An arginine on one strand of the target, an RNA-binding protein from Bacillaceae, lay where the heavy and light chains of the antibody Fv met. Its charged tip, its side chain's stem and its backbone each offered a binder something to hold.

Target sequence: MHQLKTVEPYFAAVVRGDKTFEVRKFDRDYQIGDFLDLVHYNPETNQLGKRVTRRITYMLTDQPYVPEGYVILGMVDDVIAIPF

Starting Fv: VH: EVKLHQSGAELVNPGASVKISCKAPGYTLTSDTFEWVKQRPGHGLEWIGEIDSNDGATNYNEKFKDKATFTADTSSNTAYMQLSSLTSDDSAVYYCAKDSFKYWGQGTTVTVSS VL: DIELTQSPSSMYASLGERVTITCKASQDIYHHLNWFQQKPGKSPKTLIYHASHLADGVPSRFSGSGSGQDYSLIISSLEFEDMGIYYCLQNFKPPFTFGGGTKLELK

Structure prediction before any mutation:
């Protein structure tokens, strides 16, 4: 499970289901099927908070669409009862 | 096999402080966050809080924020918990954990003499 | 704070028996439930994470299920080495909280 700090407004967008991807440095061994532990982060207070979990379903690294050293992680809420 | 290594047992006087270390292997890849947990006989397990060893971001259980202070050394992949103003209620086994509680340390017994 | 209620607090079971331990949260925790085993004098060992995912090196007789507020740990056929205390933990919302434990003893 990969823990990723997530600031507002992006954290709320993930919780709502509006944001279904993450753009991150490819500094970890991400694999399709891995879990992301998205952690609410307040950079003003340097405090961690609430977690939401998503599962990686797609990884995009193709240049020029994704900068070198970065990955776009497509993700789903693993507890969603409606898969279609 | 990932194992966290904690510093040794402490026997201390009331009112003293103690600092517990927790070292992760240099190849732990999924989280920089160390968790701290207290276990007293007959009291189960209590979460003390957490620290991100890379940037020092923290979250303390309100019950422990005046008791525990977290620090970390990124270069040695080591987290520290200092317990202050020790009383008999602080006598416990203290665990560190990592990667969302996937890996645990061996525990550090703190005994506060009466 | 999210409260976890484990049931039973202790139990006796025979070798080969199916064992079920339950953990009820005071609110939805969205599969952020973990199960640990602790043997006397040892640190906790992770069995299950994210409600249903088996940790590496854990025997396949262990499984987890549940959603919302209601979660279960299942041992399909009890073995001698399974004696110990079992804990659930929610890691959804700080402060993270543990269940009270279930002591599993051989009959």
């Amino acid at each position: 499970m990969h823990q990723l700090k997530t600031v507002e407004p992006y954290f709320a967008a993930v919780v709502r289901g509006d944001k279904t991807f993450e753009v991150r440095k490819f500094d970890r061994d991400y694999q399709i099927g891995d879990f992301l532990d998205l952690v609410h982060y307040n950079p003003e207070t340097n405090q961690l908070g609430k977690r939401v979990t998503r599962r990686i379903t797609y990884m995009l690294t193709d240049q020029p669409y994704v900068p070198e050293g970065y990955v776009i992680l497509g993700m789903v809420d693993d507890v969603i009862a409606i898969p279609f | 096999e990932v194992k966290l290594h904690q510093s040794g047992a402490e026997l201390v006087n009331p009112g003293a402080s103690v600092k517990i270390s927790c070292k992760a292997p240099g190849y732990t890849l999924t989280s920089d966050t160390f968790e701290w947990v207290k276990q007293r006989p007959g009291h189960g397990l209590e979460w003390i809080g957490e620290i991100d060893s890379n940037d020092g971001a923290t979250n303390y259980n309100e019950k422990f924020k005046d008791k525990a202070t977290f620090t970390a050394d990124t270069s040695s992949n080591t987290a520290y918990m200092q317990l202050s103003s020790l009383t008999s209620d602080d006598s416990a086994v203290y665990y560190c954990a990592k990667d969302s509680f996937k890996y645990w340390g061996q525990g550090t017994t703190v005994t506060v003499s009466s | 704070d999210i409260e976890l209620t484990q049931s039973p607090s202790s139990m006796y079971a025979s070798l080969g028996e199916r064992v079920t331990i339950t953990c009820k949260a005071s609110q939805d925790i969205y599969h952020h439930l973990n199960w640990f085993q602790q043997k006397p004098g040892k640190s906790p060992k992770t069995l299950i994470y994210h409600a249903s995912h088996l940790a590496d090196g854990v025997p396949s007789r262990f499984s987890g299920s549940g959603s919302g507020q209601d979660y279960s740990l299942i041992i399909s056929s009890l073995e001698f080495e399974d004696m110990g205390i079992y804990y659930c933990l929610q890691n959804f919302k700080p402060p993270f909280t543990f269940g009270g434990g279930t002591k599993l003893e051989l009959k």

Binder residues carry the prefix H: or L: and are numbered sequentially along each chain, while unprefixed residues belong to the target. All structures and outcomes here were computed, and none was measured.

At the start, that arginine, Arg51, formed salt bridges with H:Glu35 and H:Glu50 and rested against L:Phe96. CDR-H1 met the target's N-terminus, CDR-H2 spanned Lys5, Asn46 and Leu48, and the light chain covered Phe35 and the stretch from Gly49 to Thr53. Each design was built on the best one so far, the incumbent, and compared with it.

In simulations of the complex, the design with L:H31Y and L:F96Y was predicted to bind less favorably than the starting Fv. L:His31 in CDR-L1 had touched Val79, and L:Phe96 in CDR-L3 had flanked Arg51. No reliable binding pose emerged, so the tyrosines' contacts were unknown and neither could be singled out.

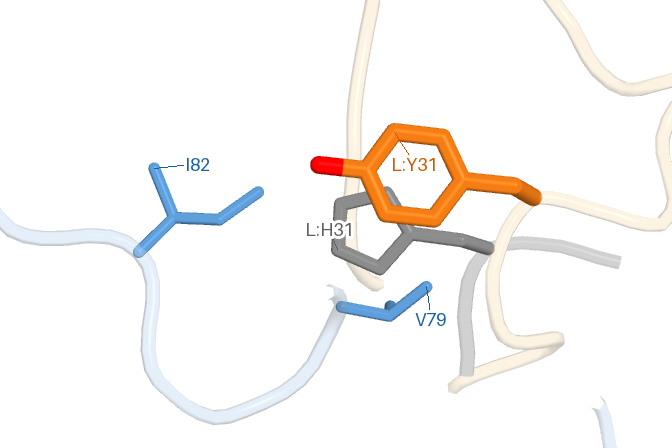
L:H31Y beside Val79 and Ile82, with the old side chain in gray, the new one in orange and target residues in blue. Each close-up shows one of several predicted models, with close polar atoms joined by dashes; only those that persist from model to model count as bonds in the text.

Under L:H32R and L:F92Y, predicted binding was better. In CDR-L1, L:Arg32 gave up the histidine's contact with Val52 and its bond to the Thr53 backbone, but still hydrogen-bonded to Thr53 and reached Asp37 for a salt bridge. In CDR-L3, L:Tyr92 kept the backbone bond to Arg51 and added contact with Lys50. These gains apparently outweighed placing a positive charge near Arg51, and both edits entered the incumbent.

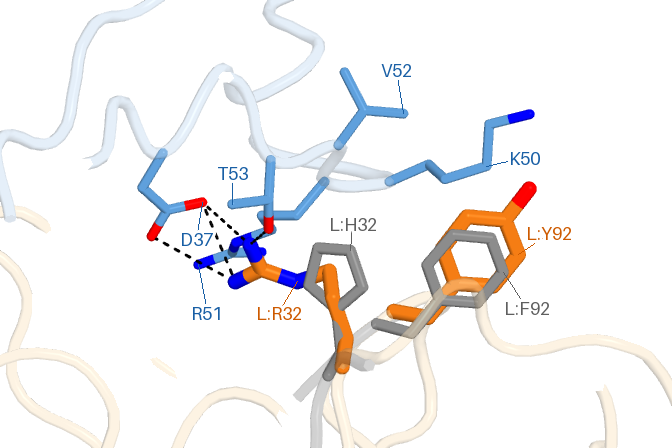
L:H32R and L:F92Y with Asp37, Lys50, Arg51, Val52 and Thr53.

The expected effect of H:D52I with L:Y92F on affinity was detrimental. Isoleucine in CDR-H2 traded the aspartate's salt bridge to Lys5 for contact with Leu48, and H:Thr30 and H:Ser31 lost their bonds to Gln3. L:Phe92 kept the tyrosine's contacts and added Val52, which made the missing charge pair the likelier cause.

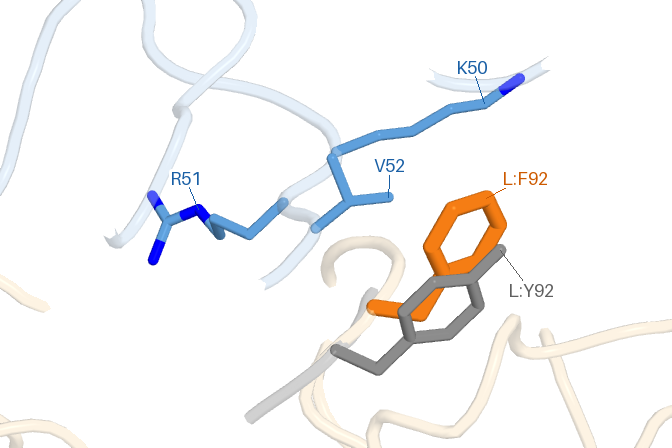
L:Y92F beside Lys50, Arg51 and Val52.

With H:T33S and H:A57P, the modelled grip on the target was looser than before. H:Ser33 in CDR-H1 preserved the threonine's hydrogen bond to Gln3, and H:Pro57 in CDR-H2 added Lys5 and Tyr41 to the alanine's contacts with Asn46 and Leu48. However, H:Thr30 and H:Ser31 let go of Gln3, a loss the broader packing seemingly did not repay.

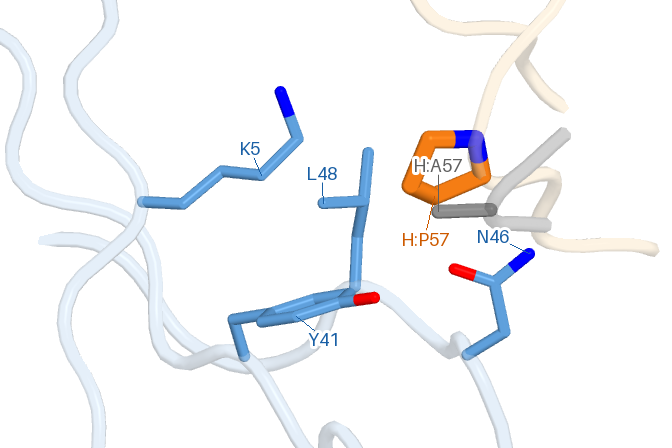
H:A57P among Lys5, Tyr41, Asn46 and Leu48.

The design carrying H:E50I and L:P94D was predicted to bind far less favorably. H:Glu50 in CDR-H2 had paired with Arg51 and leaned on Leu48, while L:Pro94 in CDR-L3 had lain against Gly49. Isoleucine cannot balance an arginine's charge, but without a dependable pose that explanation stayed tentative.

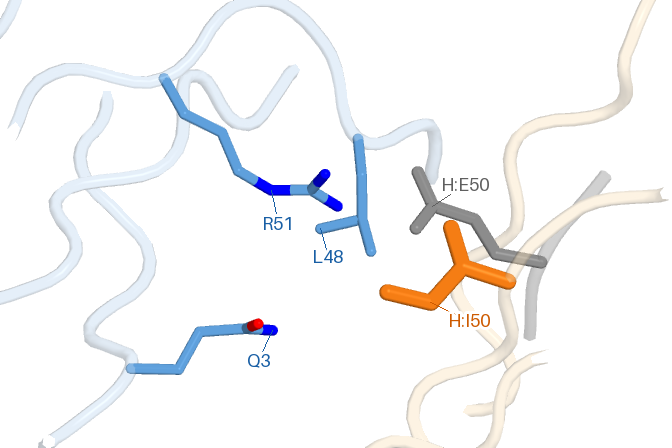
H:E50I near Gln3, Leu48 and Arg51.

Under H:D99Y, computed binding was essentially unaffected, and the incumbent stayed. Neither aspartate nor tyrosine at this CDR-H3 position made steady contact with the target. CDR-H1 exchanged bonds to Met1 and Gln3 for other contacts nearby, with no clear net benefit.

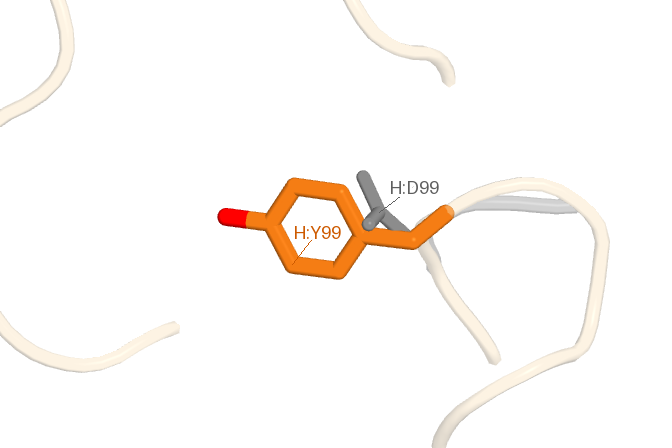
H:D99Y, with no target residue close enough to be drawn.

No effect on affinity was expected from L:R32T with L:Y92E. The short threonine lost the Asp37 salt bridge and only grazed Thr53, but it also removed the positive charge beside Arg51. L:Glu92 kept the backbone bond to Arg51 and formed a salt bridge with Lys50. One charge pair may have replaced the other, and neither edit was kept.

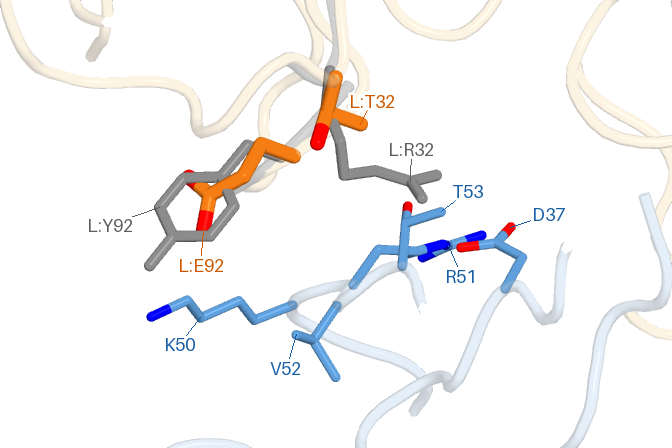
L:R32T and L:Y92E with Asp37, Lys50, Arg51, Val52 and Thr53.

The L:F96L design's predicted grip was far looser than the incumbent's. Leucine scarcely reached Arg51, and the salt bridge from H:Glu35 to that arginine disappeared. A flat aromatic ring suits an arginine's planar tip, and the phenylalanine probably helped position it for its acidic partner.

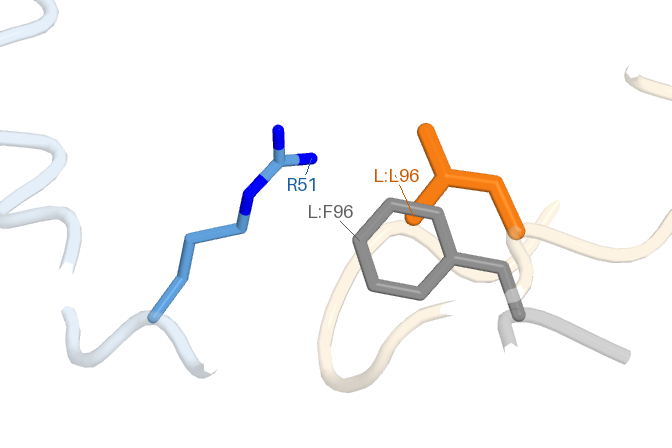
L:F96L beside Arg51.

The design with H:D99Y and H:S100R was computed to bind less favorably than the incumbent. H:Tyr99 now bonded to the Met1 backbone, while H:Arg100 replaced the serine's hydrogen bond to Asp37 with packing against Met1 and Asp37, forming no salt bridge. Since H:D99Y alone had been neutral, the bulky arginine was the likely liability.

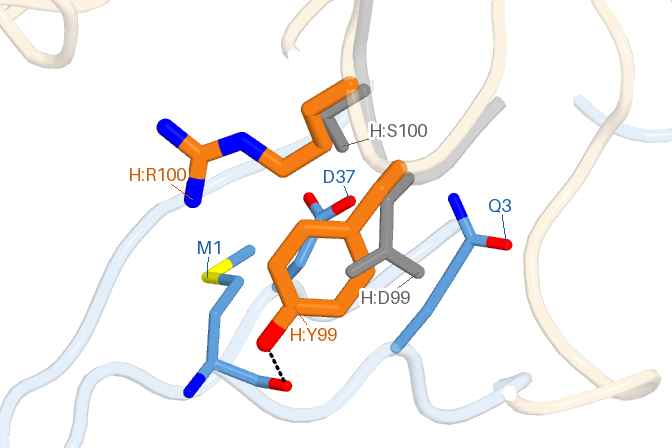
H:D99Y and H:S100R near Met1, Gln3 and Asp37.

Under H:T30D, predicted binding was about the same, and the edit was not retained. This CDR-H1 residue lost its hydrogen bond to the Met1 backbone, still touched Met1, and gained a bond from its own backbone to Arg28. Its main-chain bond to Gln3 survived, suggesting that the threonine side chain was not essential.

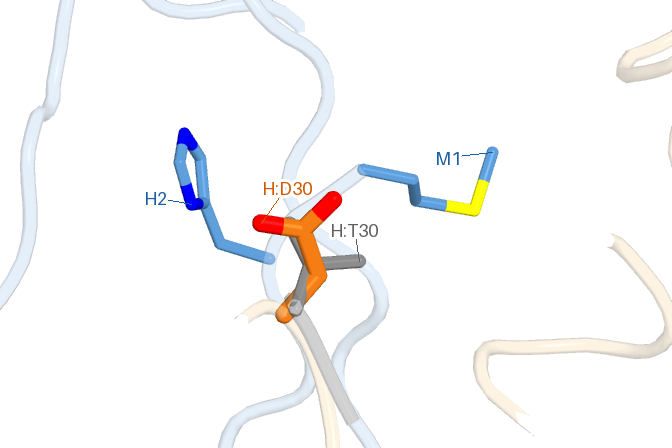
H:T30D beside Met1 and His2.

The computed effect of H:T30A with H:T33E on affinity was strongly detrimental. H:Ala30 lost the threonine's bonds and merely brushed Met1, Gln3 and Arg28. H:Glu33 kept a hydrogen bond to Gln3, touched Leu48 and formed a salt bridge with Arg51. Another acid may have been excessive beside H:Glu35 and H:Glu50, though the alanine could also have been responsible.

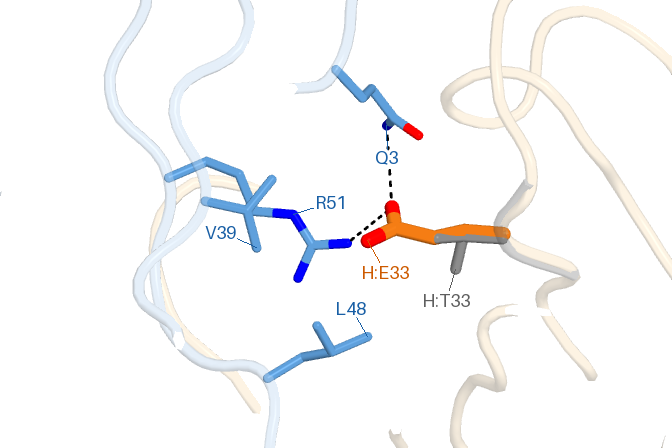
H:T33E among Gln3, Val39, Leu48 and Arg51.

With H:T33G, the modelled grip was far looser. Glycine lost the hydrogen bond to Gln3, H:Ser31 also released Gln3, and H:Glu35 no longer paired with Arg51. This single edit suggested that a side chain at H:33 supported the surrounding interface as well as making its own contact.

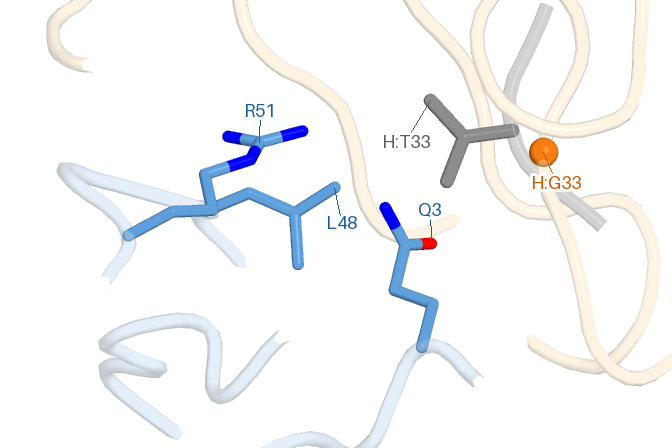
H:T33G near Gln3, Leu48 and Arg51.

In simulations, the design with L:N91D and L:F96H was predicted to bind far less favorably. In CDR-L3, L:Asp91 remained as marginal to Arg51 as the asparagine had been. L:His96 hydrogen-bonded to Arg51 instead of packing against it, and H:Thr30 and H:Ser31 lost their hold on Gln3. The polar ring seemed a poor substitute for phenylalanine, although the added acid may have contributed.

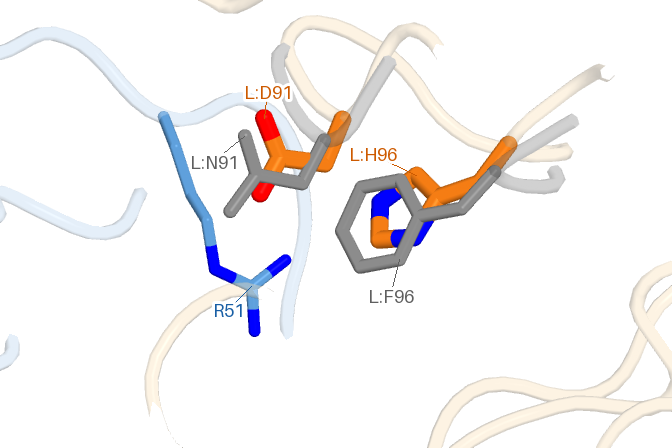
L:N91D and L:F96H around Arg51.

Under H:T58L and L:H53Y, modelled binding was practically unchanged, and neither edit was adopted. H:Leu58 in CDR-H2 made the same main-chain bonds to Asn46 and Leu48 as threonine. In CDR-L2, tyrosine simply took over the histidine's contact with Phe35.

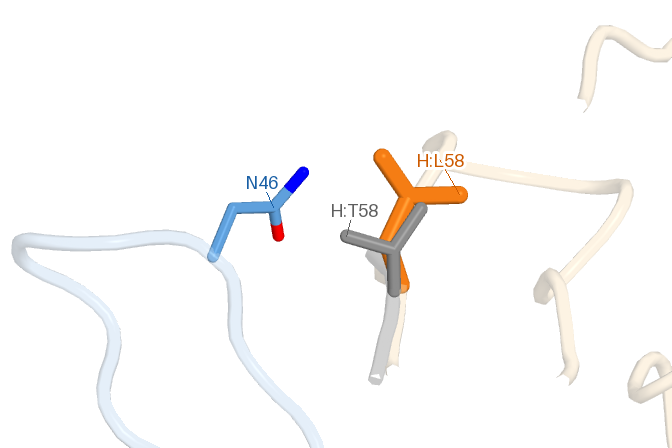
H:T58L beside Asn46.

The expected effect of H:T58N on affinity was beneficial, and this design became the incumbent. Asparagine kept the same backbone bonds to Asn46 and Leu48, while H:Asp52 lost packing with Lys5 and H:Asn59 with Leu48. The contacts did not explain the gain.

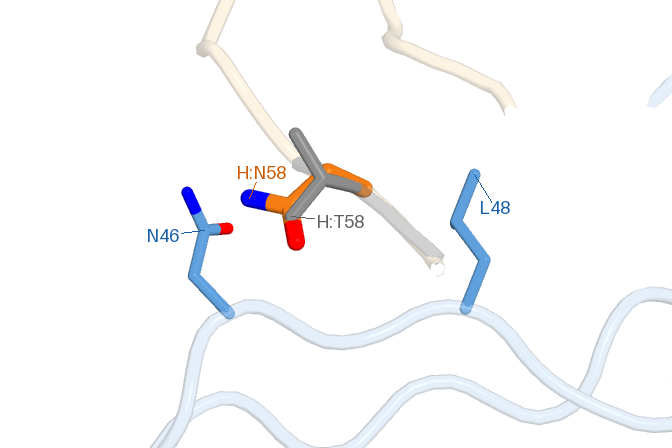
H:T58N beside Asn46 and Leu48.

With L:R32H and L:F96D, the predicted grip was far looser. The restored L:His32 bonded to Thr53 and the Arg51 backbone but gave up Asp37. L:Asp96 formed a salt bridge with Arg51, while H:Glu35 lost its own. The new acid thus seemed only to displace an existing partner, at the cost of the aromatic ring.

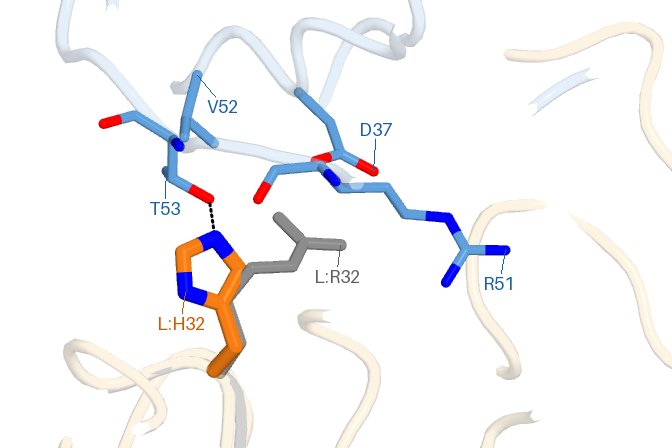
L:R32H with Asp37, Arg51, Val52 and Thr53.

The design carrying H:T33I and L:H53E was predicted to bind more favorably, and both edits were carried forward. H:Ile33 exchanged the hydrogen bond to Gln3 for packing against Gln3 and Leu48, and L:Glu53 still lay against Phe35. H:Thr30 shifted from Met1 and Gln3 to Asp27 and Arg28, and H:Ser31 bonded to Lys5. A branched, nonpolar side chain plausibly suited the space beside Leu48, but neither edit was tested alone.

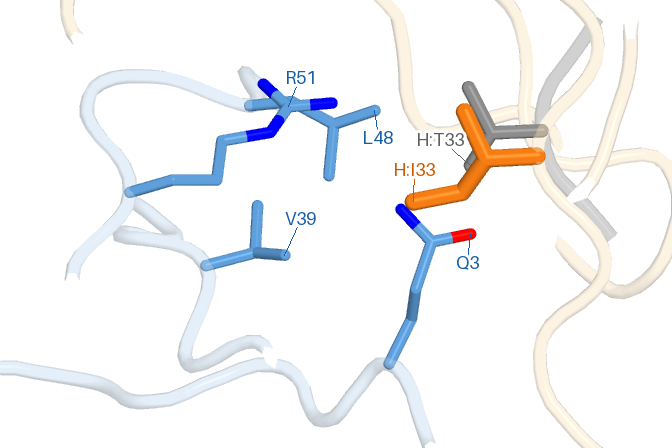
H:T33I among Gln3, Val39, Leu48 and Arg51.

Under L:Y92F, computed binding was about the same, so the tyrosine stayed. Phenylalanine kept both the Lys50 contact and the backbone bond to Arg51. The hydroxyl therefore appeared dispensable, which pointed toward L:H32R in the earlier gain and H:D52I in the earlier loss.

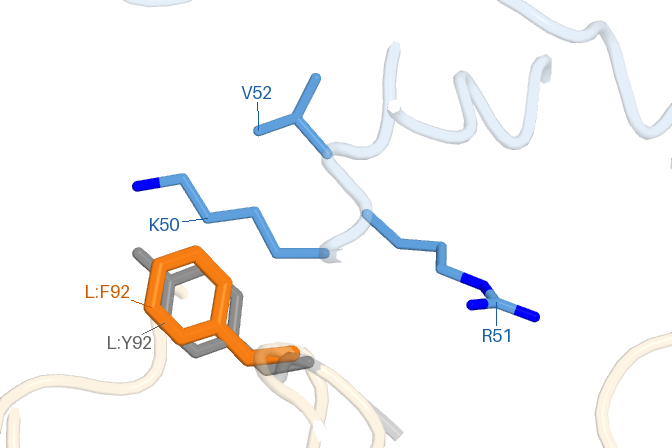
L:Y92F with Lys50, Arg51 and Val52.

The best design combined H:T33I, H:T58N, L:H32R, L:H53E and L:F92Y. It was predicted to bind far better than the start, with a confidently modelled interface.

Final Fv: VH: EVKLHQSGAELVNPGASVKISCKAPGYTLTSDIFEWVKQRPGHGLEWIGEIDSNDGANNYNEKFKDKATFTADTSSNTAYMQLSSLTSDDSAVYYCAKDSFKYWGQGTTVTVSS VL: DIELTQSPSSMYASLGERVTITCKASQDIYHRLNWFQQKPGKSPKTLIYHASELADGVPSRFSGSGSGQDYSLIISSLEFEDMGIYYCLQNYKPPFTFGGGTKLELK

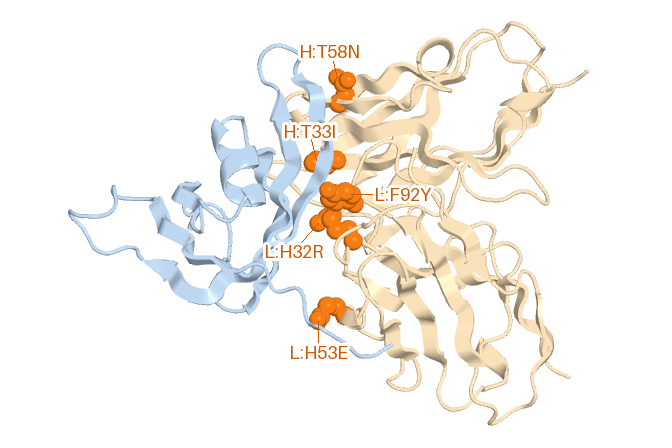
The whole final complex, with the target in pale blue, the binder in pale orange and side chains that differ from the start as orange spheres.

Above all, the predictions favored keeping Arg51's surroundings intact: glutamates at H:35 and H:50, phenylalanine at L:96 and a backbone bond from L:92. Every design that replaced L:Phe96 fared worse, though only leucine was tested alone. Lys5 appeared to want an acid at H:52, alongside H:Asp55. The space by Gln3 and Leu48 seemed to suit a branched, uncharged side chain at H:33, with isoleucine in the best design.

The models also favored asparagine at H:58, whose backbone bound Asn46 and Leu48, and a light-chain charge pair, either L:Arg32 with Asp37 or L:Glu92 with Lys50. Positions H:99 and L:53 looked tolerant. The predictions argued against glycine at H:33, arginine at H:100 and further acids around Arg51, where even a new salt bridge came with much weaker predicted binding.